The target was FliS, a bacterial chaperone that holds flagellin before its export. Its binding site was a largely helical surface, with a hydrophobic center bordered by charged and polar side chains.

Target sequence: MSYGLGAYKKTSVETASKEQILLMLYQAAIKNCKKAIEAIEQKNVAKKGEYIGKMQDIIVELSNSLDFEVGGEVAKELASLYDYILYSSTQANIKIEKSHLEGCLKVLNTLYDGWTEAIKNLKTQTPVKSA

The binder was a 69-residue minibinder that met this site with two helices and an acidic N-terminal loop.

Starting binder sequence: EEEDPDDDPNDTPEERKEGRRHKRAYEKALPKFAKIFKAAVTGSKDEELLRLLKIARAAQIGADLEEVQ

Folding the sequences together gives this model.
Amino acid sequence: MSYGLGAYKKTSVETASKEQILLMLYQAAIKNCKKAIEAIEQKNVAKKGEYIGKMQDIIVELSNSLDFEVGGEVAKELASLYDYILYSSTQANIKIEKSHLEGCLKVLNTLYDGWTEAIKNLKTQTPVKSA
Amino acid sequence: EEEDPDDDPNDTPEERKEGRRHKRAYEKALPKFAKIFKAAVTGSKDEELLRLLKIARAAQIGADLEEVQ
Repeated sequence: MSYGLGAYKKTSVETASKEQILLMLYQAAIKNCKKAIEAIEQKNVAKKGEYIGKMQDIIVELSNSLDFEVGGEVAKELASLYDYILYSSTQANIKIEKSHLEGCLKVLNTLYDGWTEAIKNLKTQTPVKSA
Repeated sequence: EEEDPDDDPNDTPEERKEGRRHKRAYEKALPKFAKIFKAAVTGSKDEELLRLLKIARAAQIGADLEEVQ
């Protein structure tokens, strides 16, 4: 798990919590997705392929870490979002079209923002209730 | 009804079919998770959404990451 979670940087991540590792993976995926978009805009095919590949490695790790026994249908739906990212970024890579990566970025941003708030709210507050 | 909205004309029929499958999954799943995560932000008023949020956390980061609460 942690070894795969650190594959992007290839540094030891024993000092980071699992929550931090998850957020770091999302941040890295988003960063690589944005860099791939920039590479397409700059017509830098080599960098485009490099950044898409790095993003895809991260998505594979996120997908492989899913616990379907615990997650059931929710885990399957989350996996389908990761599958969408892998499919769409492959299309961007083949076609050299940033629109496919913009779709990936929308999914990543939505999930990242949600995880960030969920982790923060559950860690720091015990009675977070609306009146 | 949007399974074939003039996909990329360079796509093969097989690529178009696969693209529609992924797009349908995306269109179904992403709004659901946006809604689930909104429950975390606004506080839980919908017990089903809060339950789904807890399940999603357990599935993705396991009880080890979320059991703290």

All structures and binding outcomes described here were computed rather than measured. Each variant was compared with the parent sequence, meaning the best design up to that point.

The first variant carried L52I in the binder's second helix, where Leu52 only grazed target Val74. Our model estimated that the mutation did not appreciably change binding. Ile52 grazed the same valine, suggesting that the branching of so peripheral a side chain mattered little. Leu52 was kept.

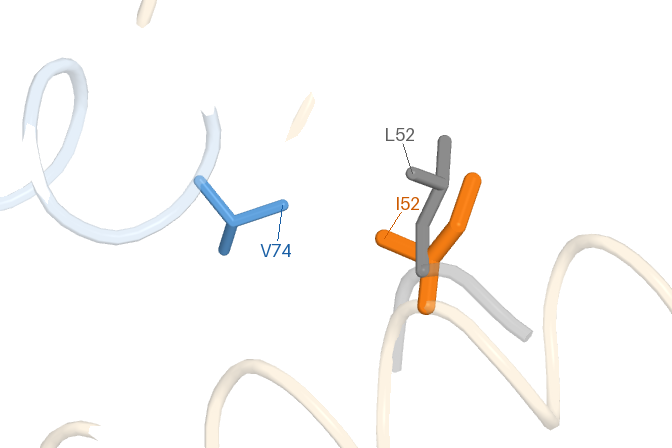
L52I beside target Val74, with the old side chain in gray, the new one in orange and the target in blue. Here and below, any dashes link polar atoms that lie close in one sampled model; a bond that most other predictions lack is treated as absent in the text.

F33G changed a first-helix phenylalanine that lay against target Val74, Glu77, Leu78, Leu81 and Leu111. Once it was made, the binder was predicted to grip the target far more loosely than the parent sequence did. The variant could not be placed reliably. Glycine probably left a hydrophobic hollow unfilled and made the helix less stable, and Phe33 stayed.

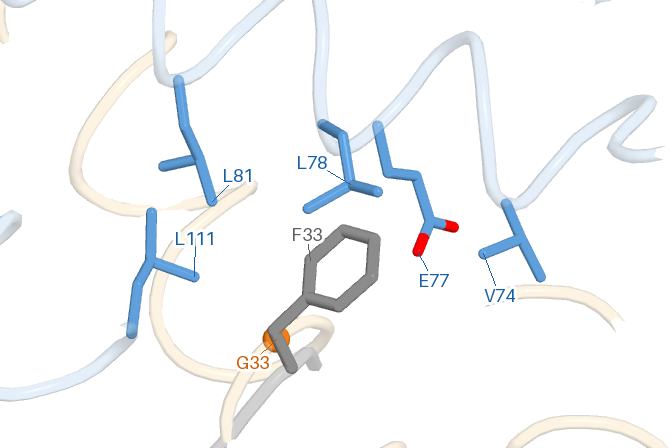
F33G among target Val74, Glu77, Leu78, Leu81 and Leu111.

E18N replaced a first-helix glutamate that rested on target Tyr87. For this binder, the mutation was computed to be binding-neutral. The shorter asparagine hardly reached the tyrosine, while binder Ile61 picked up a contact with target Glu19. The glutamate's packing seemed to contribute little, and the parent sequence stood.

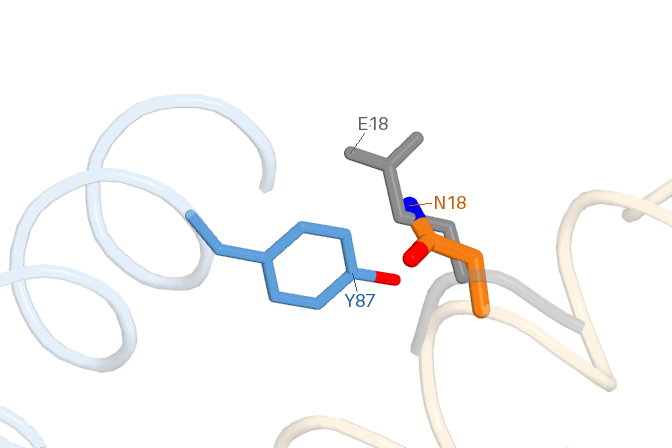
E18N next to target Tyr87.

Q60I altered the second helix, where Gln60 nestled against target Leu22, Leu66 and Tyr82 and formed hydrogen bonds with Tyr82 and the backbone of target Leu62. The prediction marked it as a likely setback, and a large one. No dependable pose emerged. Isoleucine has no amide to make those bonds, and its early branching may also have fitted the pocket poorly.

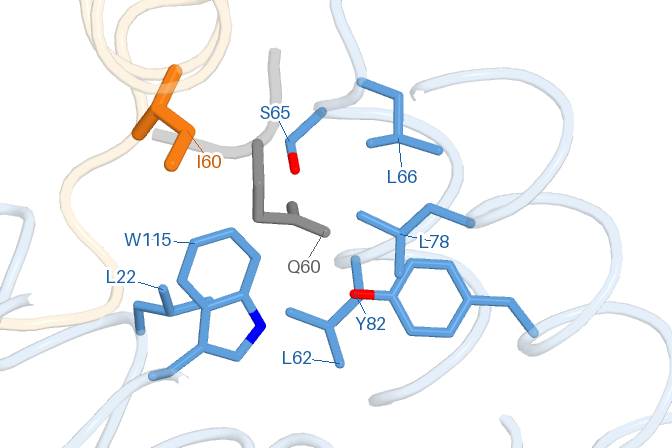
Q60I laid onto the parent's pose, with target Leu22, Leu62, Ser65, Leu66, Leu78, Tyr82 and Trp115.

Q60M exchanged the same hydrogen-bonding glutamine for an unbranched side chain of similar length. In the model, it seemed unfavorable to binding when placed in the parent sequence. The pose was again uncertain. Methionine's flexibility may explain why it cost less than isoleucine, but both results suggested that this pocket needed a polar tip as well as bulk. Gln60 was retained.

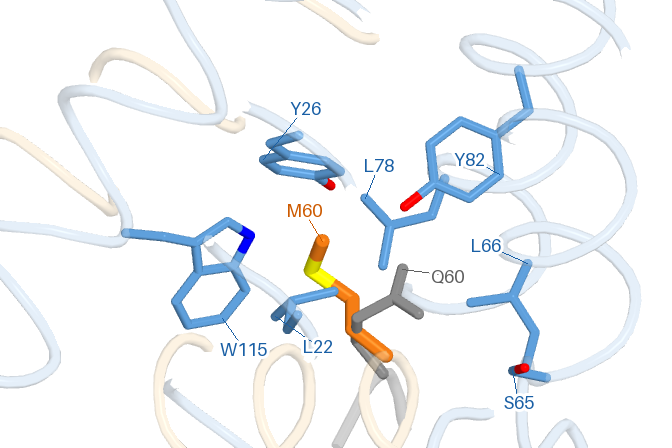
Q60M with nearby target residues including Leu22, Leu66, Tyr82 and Trp115.

L53F enlarged a second-helix leucine that touched target Ala118. Our model estimated that the mutation greatly boosted binding. Phe53 kept that contact and reached target Trp115 and Leu122, plausibly because its broad ring covered hydrophobic surface that leucine could not span. The pose also shifted: binder Val41 met target Ala118 and took over from binder Ala40 a backbone hydrogen bond to target Asn121, while binder Ile61 met target Glu19. Some of the gain may have come from this reseating. The variant became the parent sequence.

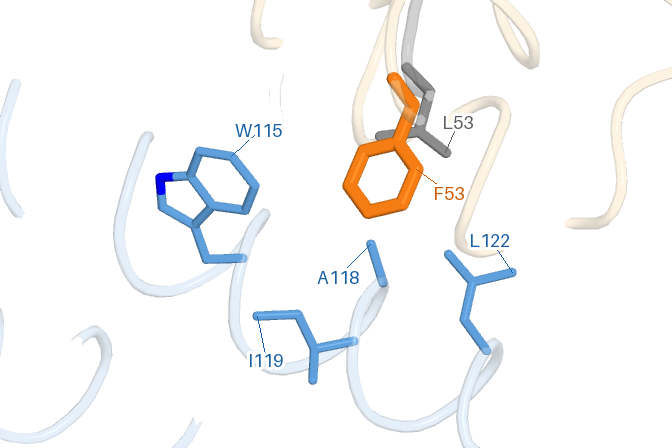
L53F facing target Trp115, Ala118, Ile119 and Leu122.

H22W replaced a first-helix histidine that sat against target Asp83, Tyr84 and Tyr87. With this mutation made, the binder was expected to hold the target much more loosely than the parent sequence did. Trp22 touched only Asp83, and binder Ala40 lost its contact with target Ala118. The indole was probably too large for the space beside the two tyrosines, so His22 stayed.

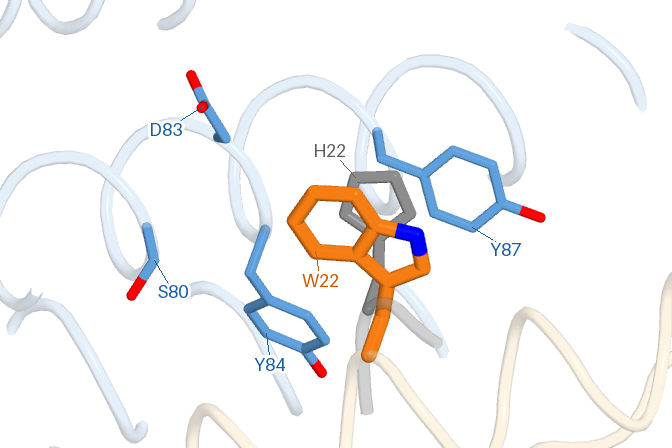
H22W with target Ser80, Asp83, Tyr84 and Tyr87.

A59W changed a second-helix alanine whose backbone formed a hydrogen bond with the backbone of target Asp67. For this binder, the mutation was predicted to hinder binding severely. The model settled on no trustworthy arrangement. A bond between backbones requires the chains to approach closely, which a tryptophan may have prevented. Ala59 was kept.

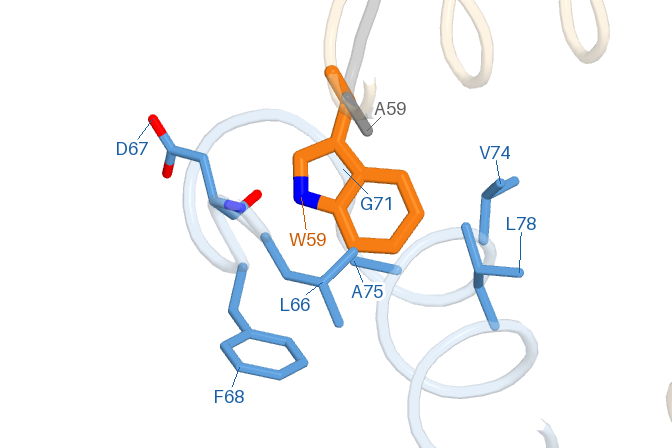
A59W near target Leu66, Asp67, Phe68, Gly71, Val74, Ala75 and Leu78.

F37I altered a first-helix phenylalanine that covered target Leu111, Gly114 and Trp115. By the calculation, it was likely a major setback. Ile37 no longer reached Leu111. Binder Phe33 traded target Val74 and Glu77 for Trp115, and binder Leu30 lost target Val107. Glycine leaves a shallow depression on a helix, and the flat ring probably filled the one at Gly114 in a way that also positioned its neighbors. Phe37 remained.

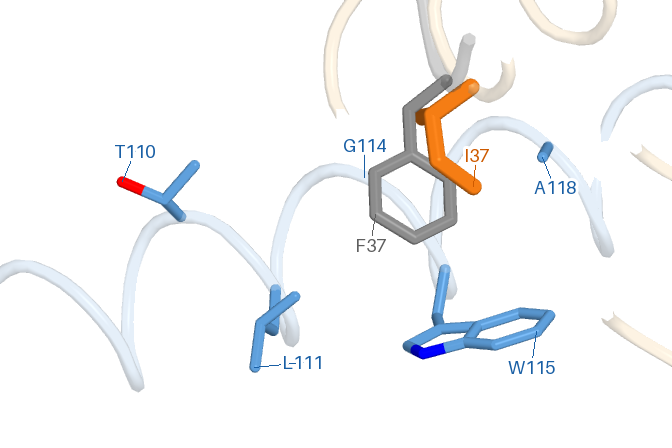
F37I against target Thr110, Leu111, Gly114, Trp115 and Ala118.

V41A shortened a valine at the end of the first helix that contacted target Glu117 and Ala118 and bonded through its backbone to target Asn121. Placed in the parent sequence, it seemed favorable to predicted binding. Ala41 gave up Ala118 but kept the other two interactions, and binder Ile55 gained target Val74. Alanine suits a helix better than valine does, and its smaller size may have let the binder settle more comfortably. V41A was carried forward with L53F.

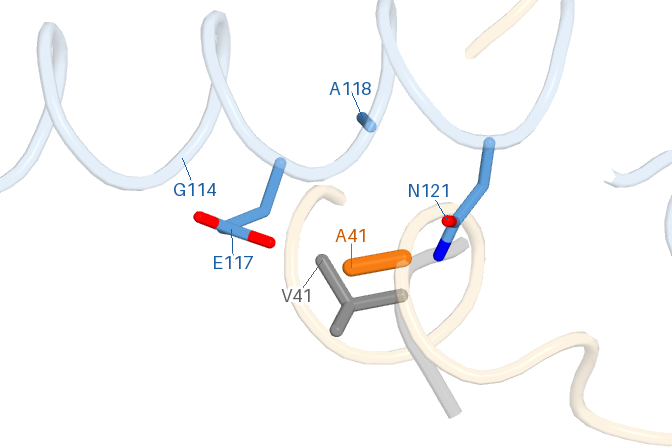
V41A beside target Gly114, Glu117, Ala118 and Asn121.

R57F replaced a second-helix arginine that lay along target Trp115 and Leu122. Our model estimated that binding was essentially unchanged. Phe57 kept only the Trp115 contact. The ring apparently offered about as much as the arginine's long side chain had, and Arg57 stayed.

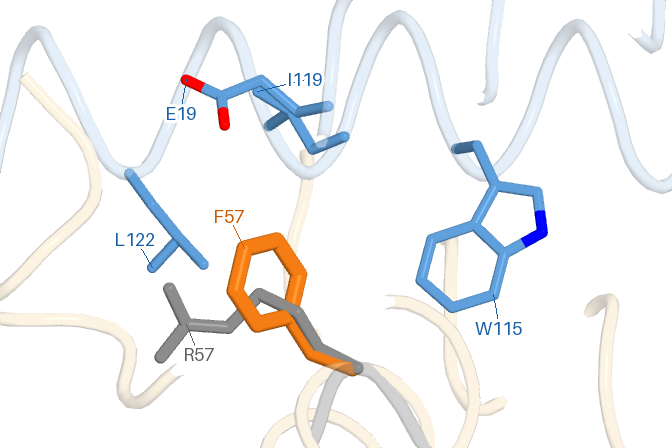
R57F with target Glu19, Trp115, Ile119 and Leu122.

Y26S changed a first-helix tyrosine that leaned on target Tyr84 and Val107. Once it was made, the binder was predicted to grip about as tightly as the parent sequence did. Ser26 retained Tyr84 but lost Val107, and binder His22 gained packing against Tyr84. That so large a ring could be spared suggested that it had brought little net benefit. The mutation was not adopted.

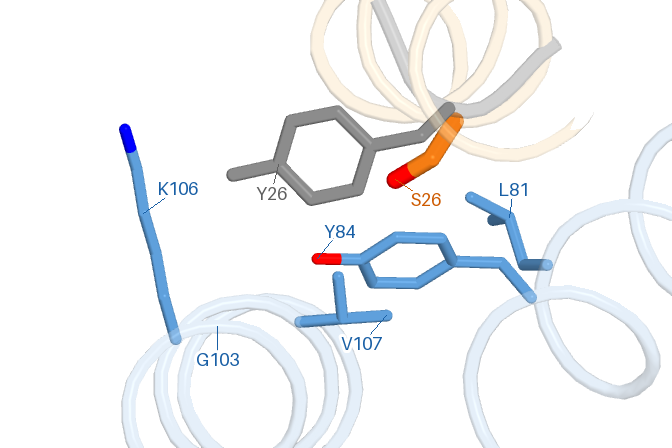
Y26S among target Leu81, Tyr84, Gly103, Lys106 and Val107.

E15P altered a glutamate near the start of the first helix that just brushed target Tyr87. For this binder, it was modelled as binding-neutral. The backbone of Pro15 formed a hydrogen bond with Tyr87, and binder His22 and Ala25 gained contacts with target Tyr84 and Ser80, respectively. Binder Asp8 lost its salt bridge to target Lys95 but also escaped the like charge of target Glu97. These changes may have cancelled, and proline is often tolerated in a helix's first turn. Glu15 was kept.

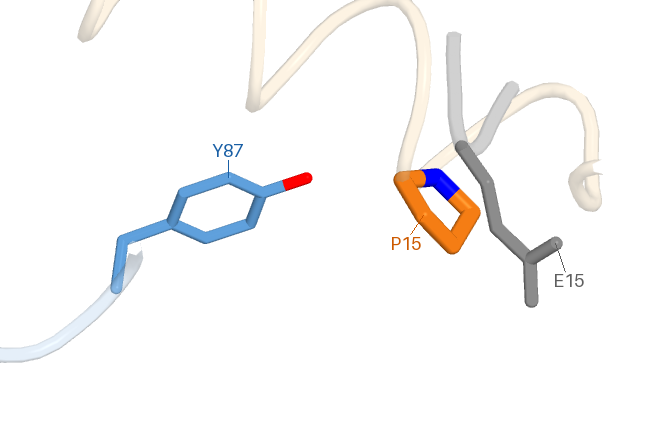
E15P next to target Tyr87.

D4N removed a negative charge from the binder's N-terminal loop, where Asp4 had no lasting contact with the target. According to the prediction, it was likely a wash. Asn4 found no partner either, presumably lying too far from the site to matter, and the parent sequence stood.

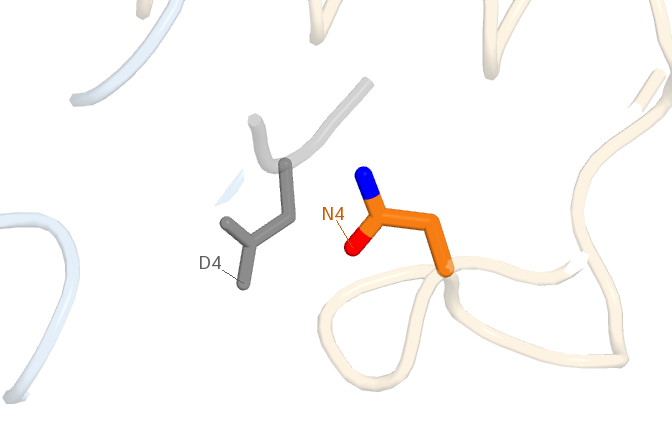
D4N with the old binder laid onto the new pose and no target residue close enough to draw.

E3K reversed a charge in the same loop, at a glutamate that likewise had no stable target partner. In the parent sequence, it seemed inconsequential for computed binding. Lys3 remained unengaged, and although binder His22 gained packing on target Tyr84, the contacts offered no link between the two. Charge at this tip appeared unimportant, and Glu3 stayed.

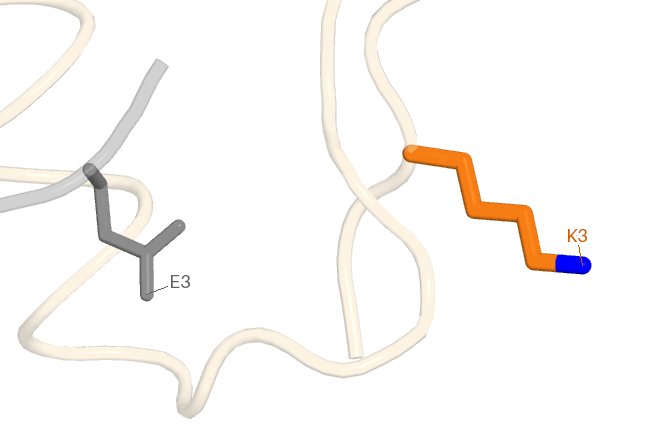
E3K with the old binder laid onto the new pose and no target residue within drawing range.

A40L enlarged a first-helix alanine that faced target Ala118. Our model estimated that the mutation sharply diminished binding. Leu40 still touched Ala118, so the contacts alone did not explain the drop. One possibility was that two facing alanines allowed a close approach of the helices that leucine obstructed. Ala40 was retained.

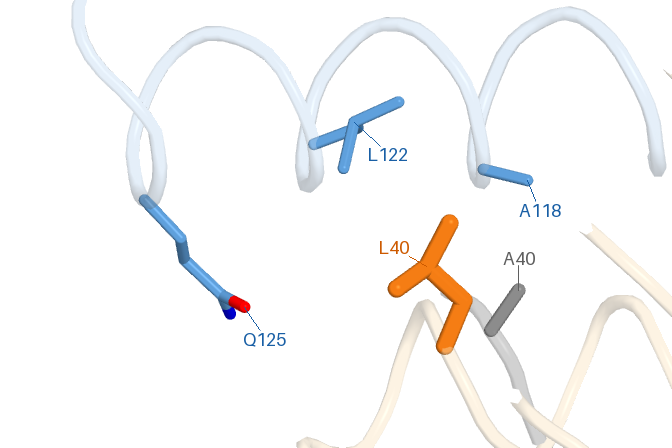
A40L facing target Ala118, Leu122 and Gln125.

Y26M returned to the binder tyrosine that rested on target Tyr84 and Val107. Once it was made, the binder was predicted to grip the target more tightly than the parent sequence did. Met26 kept both contacts and added target Leu81, while binder His22 gained packing on Tyr84. That His22 contact had also appeared in neutral variants, making Leu81 the likelier explanation. A flexible hydrophobic chain apparently reached surface that neither rigid tyrosine nor short serine could use. Y26M was adopted.

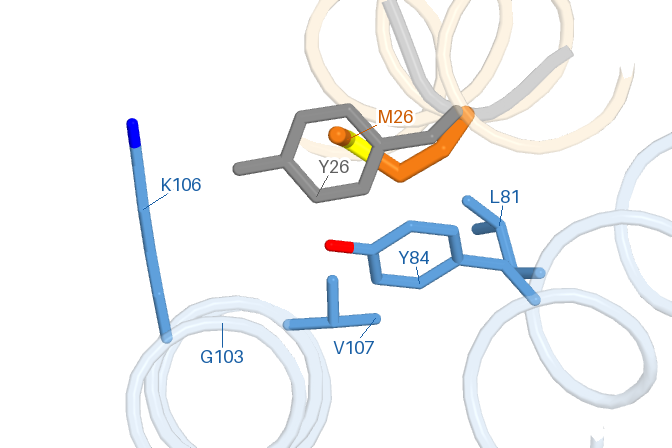
Y26M among target Leu81, Tyr84, Gly103, Lys106 and Val107.

The best design overall was Y26M/V41A/L53F. It had a confidently modelled interface and was predicted to bind far better than the starting sequence.

Final binder sequence: EEEDPDDDPNDTPEERKEGRRHKRAMEKALPKFAKIFKAAATGSKDEELLRLFKIARAAQIGADLEEVQ

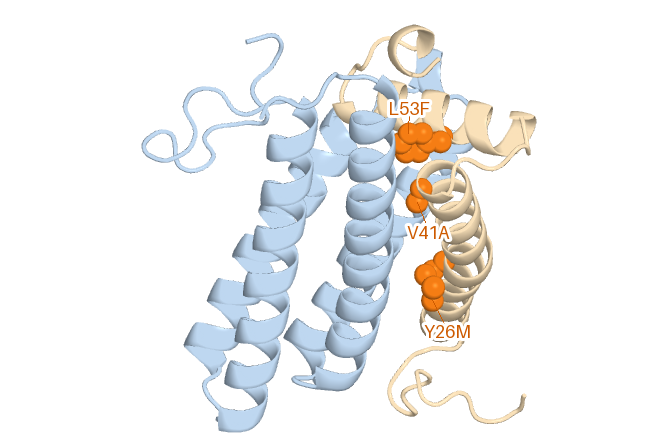
The final complex, with the target in pale blue, the binder in pale orange and the Y26M/V41A/L53F side chains as orange spheres.

Taken together, the predictions favored a binder whose hydrophobic side chains matched the shape of the FliS surface. On the first helix, this meant Phe33 over target Leu78 and Leu81, Phe37 over target Leu111, Gly114 and Trp115, and a flexible Met26 between target Leu81, Tyr84 and Val107. On the second, it meant an aromatic Phe53 against target Trp115 and Ala118. Two polar binder residues were also preferred: Gln60, bonding to target Tyr82 and the Leu62 backbone, and His22, fitting beside target Tyr84 and Tyr87.

Where the chains ran close together, at binder positions 40, 41 and 59, the predictions favored alanine. They were indifferent to the mutations tried at binder positions 3, 4, 15, 18, 52 and 57. The changes to avoid, by these calculations, were removing the binder's rings at 33 or 37, replacing its amide at 60 with a nonpolar group, and adding bulk at 22, 40 or 59.